# Shaping an antibody against an SRPBCC family protein

How does an antibody grip a surface that offers mostly hydrocarbon and sulfur? Our target, an SRPBCC family protein from an unclassified Prevotella, presents a patch of methionines, valines, prolines and a phenylalanine, with few charged side chains among them. Nonpolar contacts have little directionality, so a binder has to recognize this site largely by its shape.

Here is the target: MARYKGNTVAIARPIETVYDRVSDLSGYQQYVDRLPDDIKAKIGDVVFEPDAIYIGTPMGKVALKMTEKNRPADVKFEAQGSPVPLSVKLQLEAPEAEKTLLTPVVEVEVPGMMLPFVGPKMQSAADQLSTLIGNLFGGALS

And here is the starting antibody Fv: VH: QVQLVQSGSEVKKPGASVTVSCKASGYTFTDYLTHWVRQAPGQGLEWIGWIYPYDGKTNYGQKFEDRVSMTRETSISTAYMELRSLRSDDTAVYYCLTRPTSVFIYAIYWGQGTLVTVSS VL: DIQMTQSPSTLSASVGDRVTITCRASQTISSYVAWYQQKPGKAPNILIYKASNLQNGVPARFSGGGSGTEFTLTISGLQPDDFATYYCQQENSWPLTFGQGTKVEIK

Co-folded model of the target and the binder:
Amino acid sequence: MARYKGNTVAIARPIETVYDRVSDLSGYQQYVDRLPDDIKAKIGDVVFEPDAIYIGTPMGKVALKMTEKNRPADVKFEAQGSPVPLSVKLQLEAPEAEKTLLTPVVEVEVPGMMLPFVGPKMQSAADQLSTLIGNLFGGALS
Amino acid sequence: QVQLVQSGSEVKKPGASVTVSCKASGYTFTDYLTHWVRQAPGQGLEWIGWIYPYDGKTNYGQKFEDRVSMTRETSISTAYMELRSLRSDDTAVYYCLTRPTSVFIYAIYWGQGTLVTVSS
Amino acid sequence: DIQMTQSPSTLSASVGDRVTITCRASQTISSYVAWYQQKPGKAPNILIYKASNLQNGVPARFSGGGSGTEFTLTISGLQPDDFATYYCQQENSWPLTFGQGTKVEIK
């Protein structure tokens, strides 16, 4: 199992507020639908439900379903319909009452010989997820 | 729909070289490893090596390292395998095949094969 | 290099039979084994990846199992279309290596 951490996002909100926002995806479809066309093209074919994200791929849909919720510390999504085990976990910490640090963690199970080809893509995906979450809260703390 | 279309059959004399081409369509050529495998008549499958079209890196089986060169032309989505110093035991059907580098795809596609006959 | 040893080399069977082909790796390879079917004059087609996962479009009568060093391909209820040669392949490390093949023939 290989693990890739995205950039940690600093959010000027209490940890429970951040957790509830990222663990209930209601309304996210409207948010994504309003994004600029060039950003929507990079995200691809994505559909949101309250506890799931559906991603269109050349081989069909892959579902990232919310499988673990440890409020307010973390939430885990696991891929269904993926040919290899794949998960995304959002890890939250509260260094202060009005500050949350959120780190996306992507895990994948592939043979070690394939890591040089797969790893850079997974690291990029983890970093892009950090950016998207930061934008959801109006940008990271400066 | 992924397609791998290989060049036609070849007849060669011992000591000559052969180049087999493999033209890809239906996928992003630079996102997949392109492997070469051969099968002698009535025999099993033998891995020769791979090329990564993105950067042109190669990895050859030890048996072939001194005699094989793999290249690609990305503008026409085509991989090439050259085998030099041919011997009669190089007579085989040569296949290209693709292996994705994406975690969302686990599909292996094969070319139709190219018969190379080496005879004196 | 990881050697893959298949058994049997040839298997005679009738339509409707349950057949099992075994593949043994020279060292542990977790579950990183693929199985292929090949008919005369044709390229191999993948049946099973990662030891037990059925490739889309492959009939449910095919199944794979095992881990570590011993792996199996099972055909439950053999059909006329299944008379072919079968190969295992390790997907763990370079160089990729194949079993020597198992020919399934009509009895």
């Amino acid at each position: 199992m290989a693990r890739y951490k995205g950039n940690t996002v600093a959010i000027a909100r209490p940890i429970e507020t951040v957790y509830d926002r990222v663990s209930d995806l209601s309304g996210y479809q409207q948010y994504v639908d309003r994004l600029p066309d060039d950003i929507k093209a990079k995200i691809g074919d994505v559909v949101f439900e309250p506890d799931a994200i559906y991603i269109g791929t050349p081989m069909g849909k892959v579902a990232l379903k919310m499988t673990e919720k440890n409020r307010p510390a973390d939430v885990k999504f696991e891929a269904q319909g993926s040919p290899v085990p794949l998960s995304v976990k959002l890890q939250l910490e509260a260094p202060e009452a009005e500050k949350t640090l959120l780190t996306p963690v992507v895990e994948v199970e592939v043979p070690g010989m394939m890591l040089p080809f797969v790893g850079p893509k997974m690291q990029s995906a983890a970093d892009q997820l950090s950016t998207l979450i930061g934008n959801l809260f109006g940008g990271a703390l400066s | 729909q992924v397609q791998l279309v290989q060049s036609g059959s070849e007849v060669k004399k011992p000591g000559a070289s052969v180049t087999v081409s493999c033209k890809a369509s239906g996928y992003t050529f630079t996102d997949y490893l392109t492997h070469w495998v051969r099968q002698a008549p009535g025999q099993g499958l033998e891995w020769i090596g791979w090329i990564y079209p993105y950067d042109g890196k190669t990895n050859y089986g030890q048996k072939f390292e001194d005699r094989v060169s793999m290249t690609r032309e990305t503008s026409i989505s085509t991989a090439y395998m050259e085998l030099r110093s041919l011997r009669s035991d190089d007579t085989a059907v040569y296949y290209c095949l693709t292996r994705p580098t994406s975690v969302f795809i686990y599909a292996i596609y094969w070319g139709q094969g190219t018969l190379v006959t080496v005879s004196s | 290099d990881i050697q893959m040893t298949q058994s049997p080399s040839t298997l005679s069977a009738s339509v409707g039979d349950r057949v099992t082909i075994t593949c043994r790796a020279s060292q542990t390879i977790s579950s990183y084994v693929a199985w292929y079917q090949q008919k005369p004059g044709k390229a191999p087609n993948i049946l099973i990846y990662k030891a037990s996962n059925l490739q889309n479009g492959v009939p449910a009568r095919f199944s794979g199992g095992g881990s570590g060093t011993e792996f199996t391909l099972t055909i439950s209820g053999l059909q006329p279309d299944d008379f072919a040669t079968y190969y295992c392949q390790q997907e763990n490390s370079w160089p990729l290596t194949f079993g020597q093949g198992t020919k399934v023939e009509i009895k």

We number sequentially along each chain and mark antibody residues VH or VL. Every structure and every shift in binding comes from computation, not measurement.

At the outset, VH L33, W50 and Y52 gather around F117 on a target helix, with VL W94 and L96 against nearby M113. CDR-H3 reaches across the target's strands and loops. Each design builds on the best so far, which we call the incumbent.

## 1. VH R99Q

Predicted affinity following VH R99Q turns out higher. This CDR-H3 position lies against the target's M114, as arginine and as glutamine. A methionine offers no countercharge, so the likely benefit is keeping the contact without partly burying a positive group. This design becomes the incumbent.

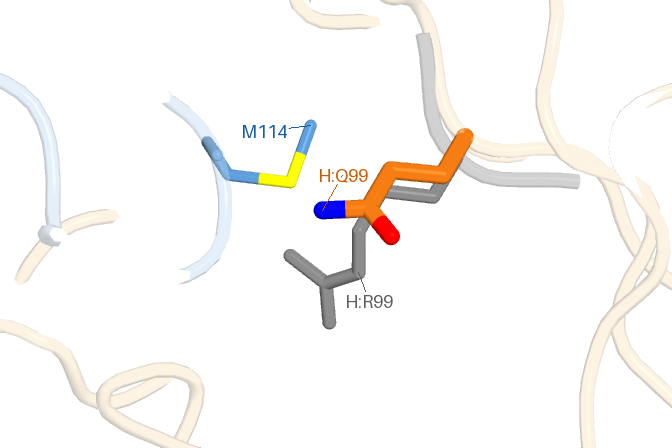
VH R99Q beside target M114, with the old side chain in gray, the new one in orange and the target in blue. Here and below, any dashes link polar atoms that lie close in one sampled model; the text goes by what most predictions agree on, which may be fewer bonds.

## 2. VH T101V + VL Y49W

VH T101V + VL Y49W is predicted to roughly preserve affinity. In CDR-H3, valine keeps threonine's contact with target F117 but gives up its hydrogen bond to K121. In the VL framework, tryptophan rests on target P83 as tyrosine does. Either both changes matter little or they cancel, and we keep neither.

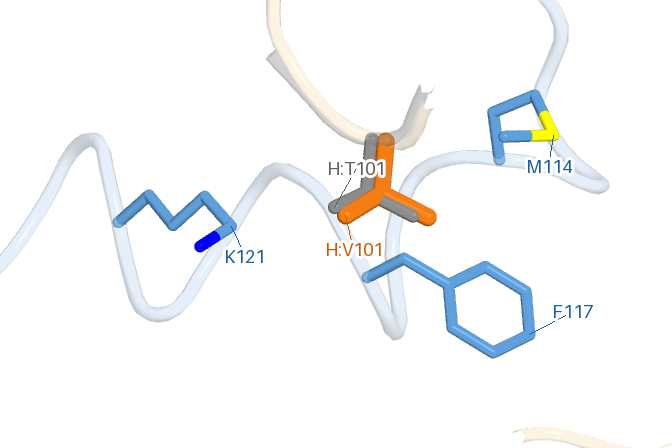
VH T101V with target M114, F117 and K121.

## 3. VL K50W + VL W94L

Now take VL K50W + VL W94L. This design is expected to bind more weakly than the incumbent. In CDR-L2, a lysine that only grazes target P85 and E109 becomes a ring lying against P83, V84 and P111. In CDR-L3, leucine holds target M113 but loses tryptophan's reach to M114.

CDR-H3 gains contacts too, including with target V118 and P58, yet the design loses overall. Uncovering M114 could be the cost, as could removing a positive charge near E109. We cannot separate them, and both changes go.

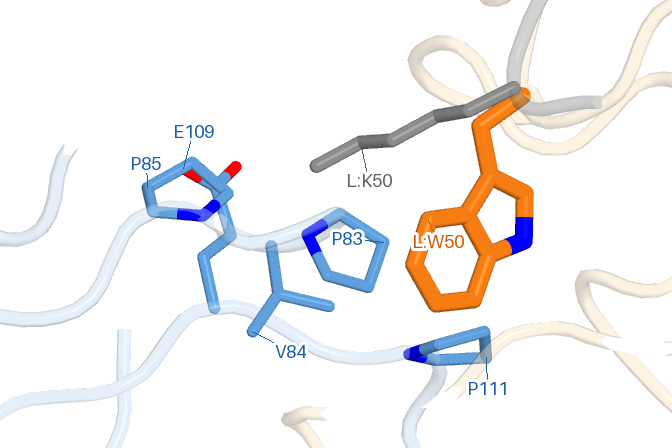
VL K50W among target P83, V84, P85, E109 and P111.

## 4. VH V103P + VH F104L

The VH V103P + VH F104L form performs better than the incumbent in the model. Proline keeps this CDR-H3 position's backbone hydrogen bond to target S82 and its contacts with V108 and M122, while trading V84 for V118. Next door, leucine retains target V62 but lets go of L86.

Proline may steady the loop, or the smaller leucine may fit with less strain. The pair carries forward together as the new incumbent.

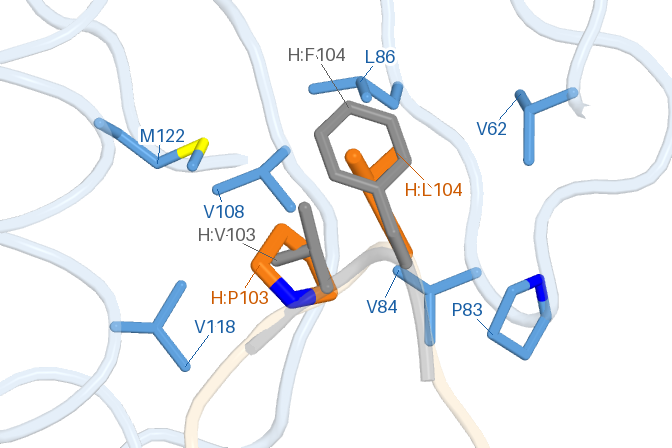
VH V103P + VH F104L with target V62, V84, L86, V108, V118 and M122.

## 5. VH T101N + VL Y32F

Were the binder to take on VH T101N + VL Y32F, the predicted result would be a large loss of binding. In the incumbent, VH T101 touches target F117 and hydrogen-bonds to K121. VL Y32, in CDR-L1, lies against target V110 and P111 and hydrogen-bonds to the V110 backbone.

Asparagine lacks threonine's methyl group, and phenylalanine lacks tyrosine's hydroxyl. But the model finds no reliable way to seat this design, so we have no new contacts to tell us which matters. We discard both.

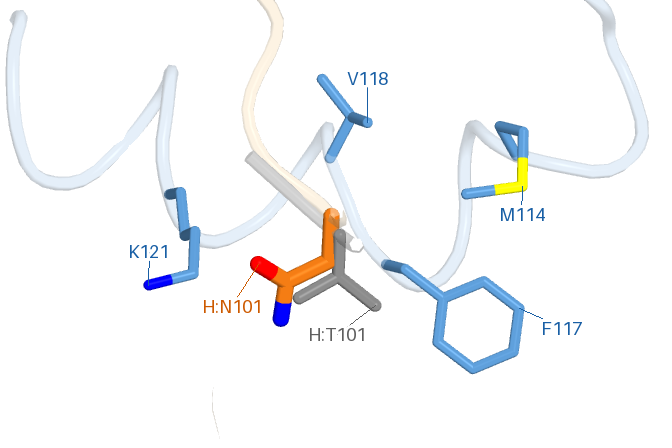
VH T101N near target M114, F117, V118 and K121.

## 6. VH L33M + VL E91S

Computed affinity after VH L33M + VL E91S comes out lower. Methionine in CDR-H1 still meets target M114 and F117, and serine in CDR-L3 stays as marginal to P111 and M113 as glutamate is.

The differences lie elsewhere. VH D31 gains a salt bridge to target K121, but VL Y32 loses its bond to V110, VL K50 its salt bridge to E109, and VL L96 its contact with M113. Perhaps VL shifts slightly on the target, though either change could be responsible. The incumbent stays.

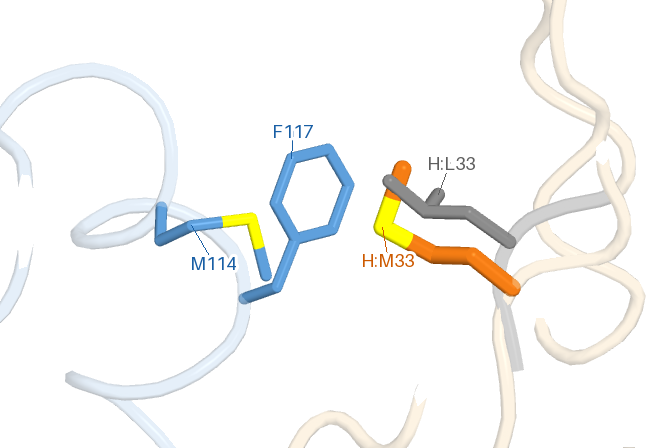
VH L33M against target M114 and F117.

## 7. VL N92T

VL N92T is predicted to reduce affinity. Both side chains merely brush target P111 and M113, so the effect is probably indirect, with the branched threonine perhaps reshaping CDR-L3. VL L96 again loses M113, and VL Y32 switches its hydrogen bond from the V110 backbone to that of E109. The VH D31 bridge to K121 appears without making up the difference. We keep the asparagine.

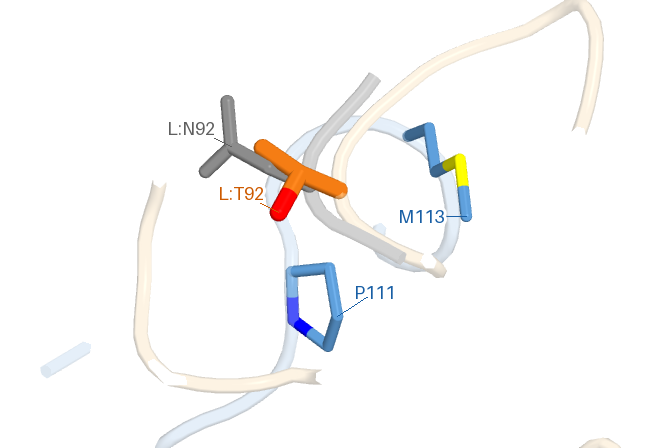
VL N92T near target P111 and M113.

## 8. VH P103I + VL N92T

Next is VH P103I + VL N92T. This design is expected to bind far more weakly than the incumbent. Isoleucine adds target V84 and L86 to proline's contacts but loses the backbone hydrogen bond to S82. VL T92 remains peripheral, and VL Y32 again bonds to the E109 backbone.

Because VL N92T alone costs less, isoleucine probably adds its own penalty, with its bulk perhaps pushing the loop off S82. Neither change survives.

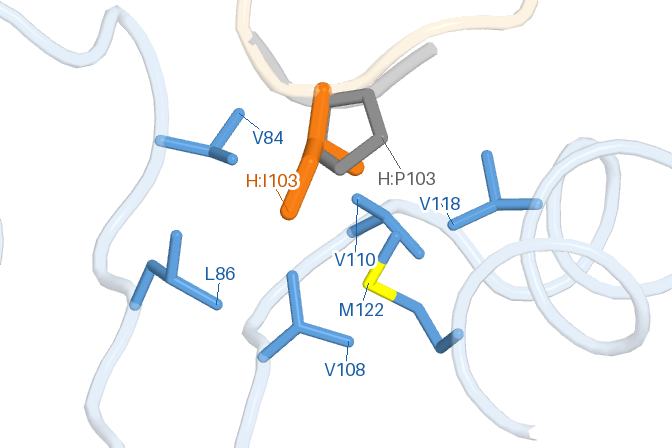
VH P103I among target V84, L86, V108, V118 and M122.

## 9. VH D31E

The VH D31E form is modelled as on a par with the incumbent. Glutamate extends this CDR-H1 acid by a methylene, yet here both versions make only glancing contact with target K121. The extra reach secures no steady charge pair, and aspartate stays.

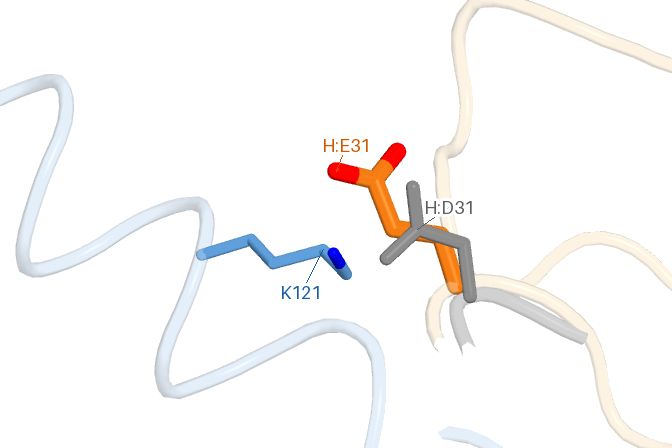
VH D31E near target K121.

## 10. VL Q55L

Give the binder VL Q55L, and the predicted result is an improvement in binding. Neither residue at this CDR-L2 position has a lasting contact with the target. However, VH I105 now meets target P58 and VH Y106 meets M59, while VL Y32 loses its bond to V110 and VL K50 its bridge to E109.

Leucine may support CDR-H3 from behind, letting nonpolar packing more than repay the lost polar contacts. This is our new incumbent.

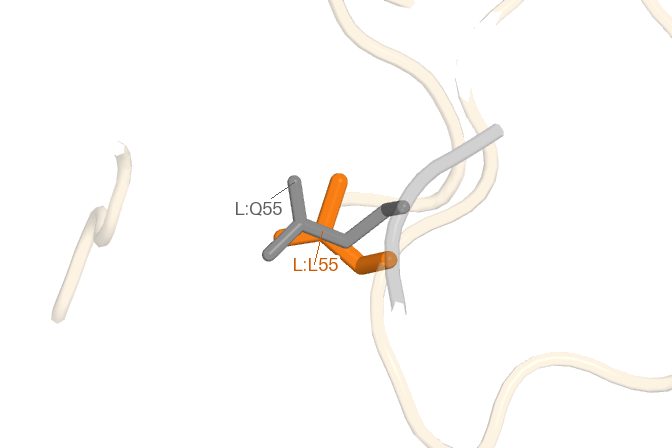
VL Q55L, with no target residue close enough to be drawn.

## 11. VL N56M

Predicted affinity following VL N56M turns out essentially unchanged. Asparagine in CDR-L2 only skims target M59, and methionine makes no steady contact at all. A greasy side chain seems to earn nothing here without a surface to settle on, so we leave it behind.

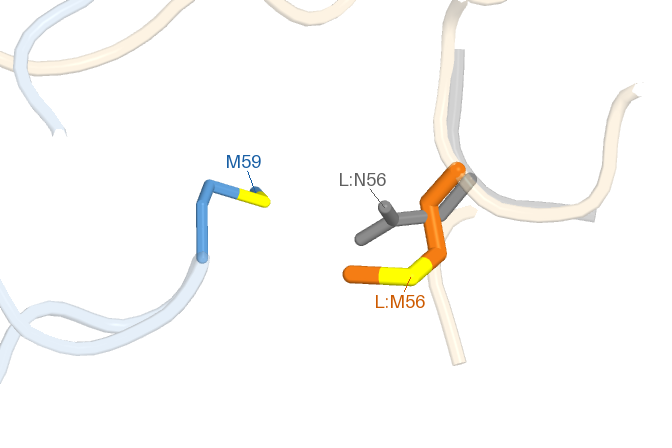
VL N56M near target M59.

## 12. VL S93K

VL S93K is predicted to leave affinity about where it is. Serine and lysine both sit at the fringe of target M113, where the new charge can presumably stay in water. The CDR-H3 contacts with P58 and M59 drop out at no evident cost, so they may not fully explain the gain in design 10. The incumbent holds.

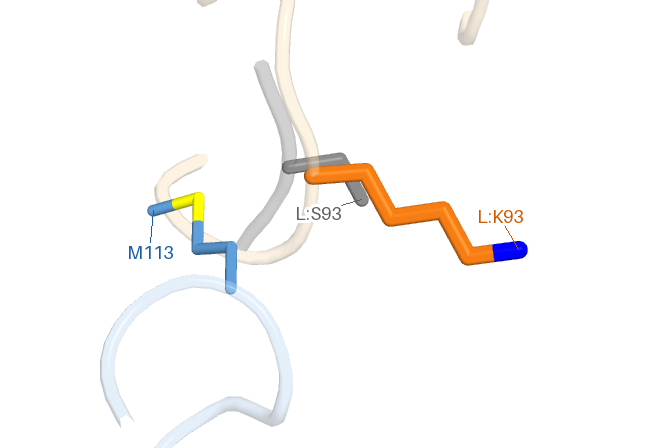
VL S93K beside target M113.

## 13. VH L33N

Consider VH L33N. This design is expected to bind far more weakly than the incumbent. Leucine spans target M114 and F117, whereas asparagine keeps only F117, and CDR-H3 also loses its contacts from VH I105 to P58 and VH Y106 to M59. Asparagine has a similar shape, but its amide must probably shed water here with no polar partner in return. Leucine stays.

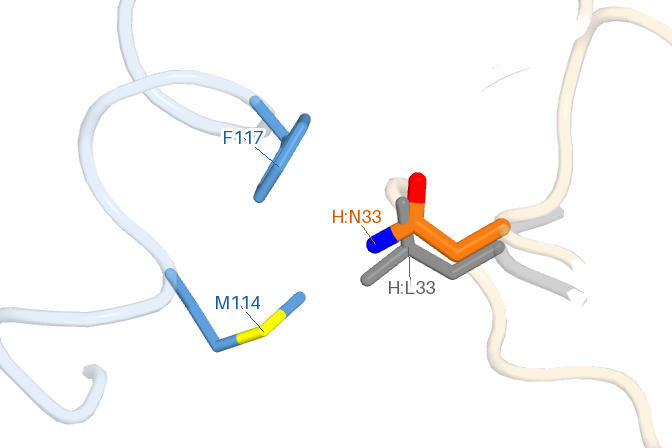
VH L33N with target M114 and F117.

## 14. VH P103V

In the model, the VH P103V form performs about as well as the incumbent. Valine keeps the backbone bond to target S82, retains V108, V118 and M122, and adds V84. VH L104 picks up target T57 while VH Y106 loses M59.

Proline therefore looks dispensable, which hints that VH F104L drives the gain in design 4, although the background now differs. Both compact residues preserve the S82 bond that isoleucine loses. We keep proline.

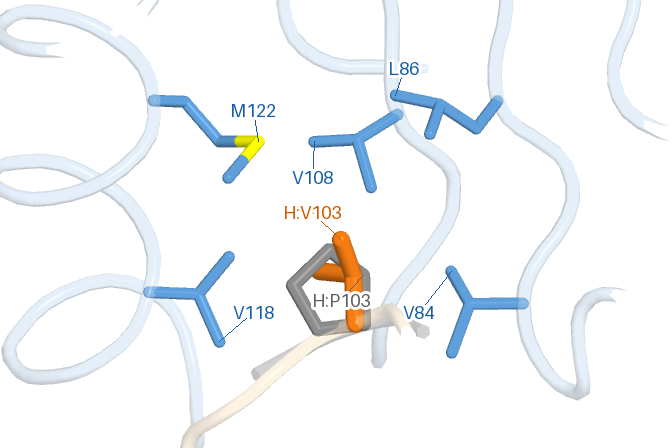
VH P103V among target V84, L86, V108, V118 and M122.

## 15. VH Y52G

With VH Y52G, the predicted result is a loss of binding. Glycine removes the CDR-H2 ring that lies against target F117. Neighboring VH P53 makes contact instead, but apparently cannot replace a broad aromatic surface, and VH Y106 loses M59. We retain the tyrosine.

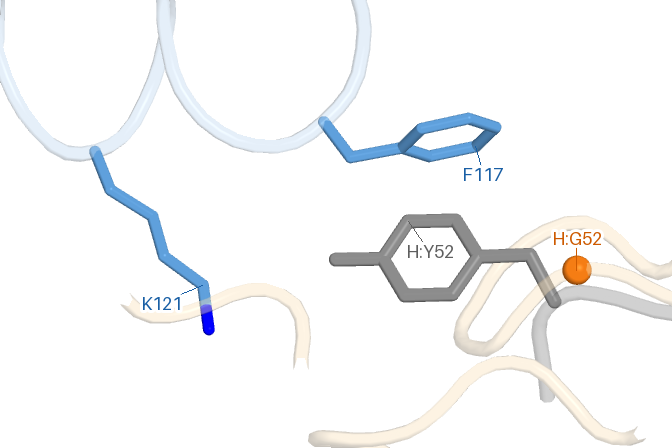
VH Y52G near target F117 and K121.

## 16. VH S102D

Computed affinity after VH S102D comes out much the same. Like serine, aspartate at this CDR-H3 position hardly engages target K121, and VH P103 loses its backbone bond to S82. So losing that bond need not be costly, and it may be only part of the story in design 8. We keep serine.

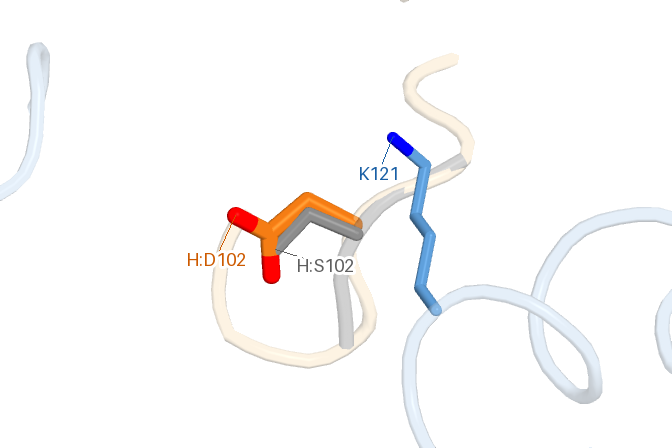
VH S102D near target K121.

## What this target asks of a binder

The best design overall is design 10, carrying VH R99Q + VH V103P + VH F104L + VL Q55L. It is predicted to bind far better than the start, with a confidently modelled interface.

Its sequence is: VH: QVQLVQSGSEVKKPGASVTVSCKASGYTFTDYLTHWVRQAPGQGLEWIGWIYPYDGKTNYGQKFEDRVSMTRETSISTAYMELRSLRSDDTAVYYCLTQPTSPLIYAIYWGQGTLVTVSS VL: DIQMTQSPSTLSASVGDRVTITCRASQTISSYVAWYQQKPGKAPNILIYKASNLLNGVPARFSGGGSGTEFTLTISGLQPDDFATYYCQQENSWPLTFGQGTKVEIK

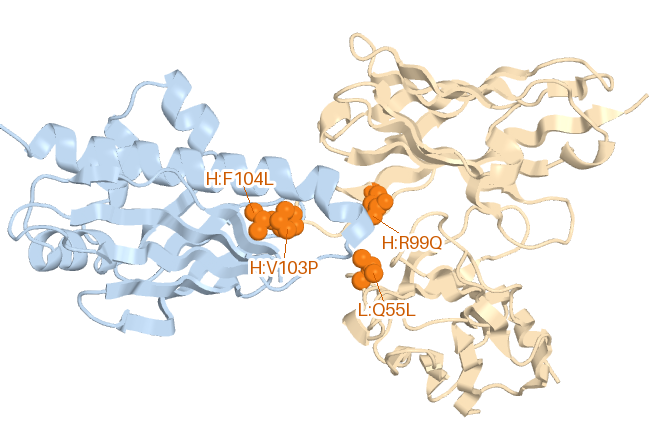
The final complex, with the target in pale blue, the binder in pale orange and the side chains that differ from the start as orange spheres.

The predictions favor close nonpolar cover for the target's M113, M114 and F117. That means leucine at VH 33, aromatic rings at VH 50, VH 52 and VL 94, and leucine at VL 96. Beside M114, neutral glutamine suits VH 99 better than arginine.

In CDR-H3, they favor compact proline or valine at VH 103 against target V108, V118 and M122, with leucine following at VH 104. VH I105, VH Y106 and VL Y49 cover the target's loops at P58, M59 and P83, and VL Y32 covers P111. Leucine at VL 55 appears to help indirectly.

Charge pairing looks secondary. The best model has a salt bridge from VH D31 to target K121, but so do weaker designs, and lengthening or adding an acid nearby brings no predicted gain. The changes to avoid are an amide at VH 33, loss of the ring at VH 52, threonine at VL 92, probably isoleucine at VH 103, and the combination VH T101N + VL Y32F.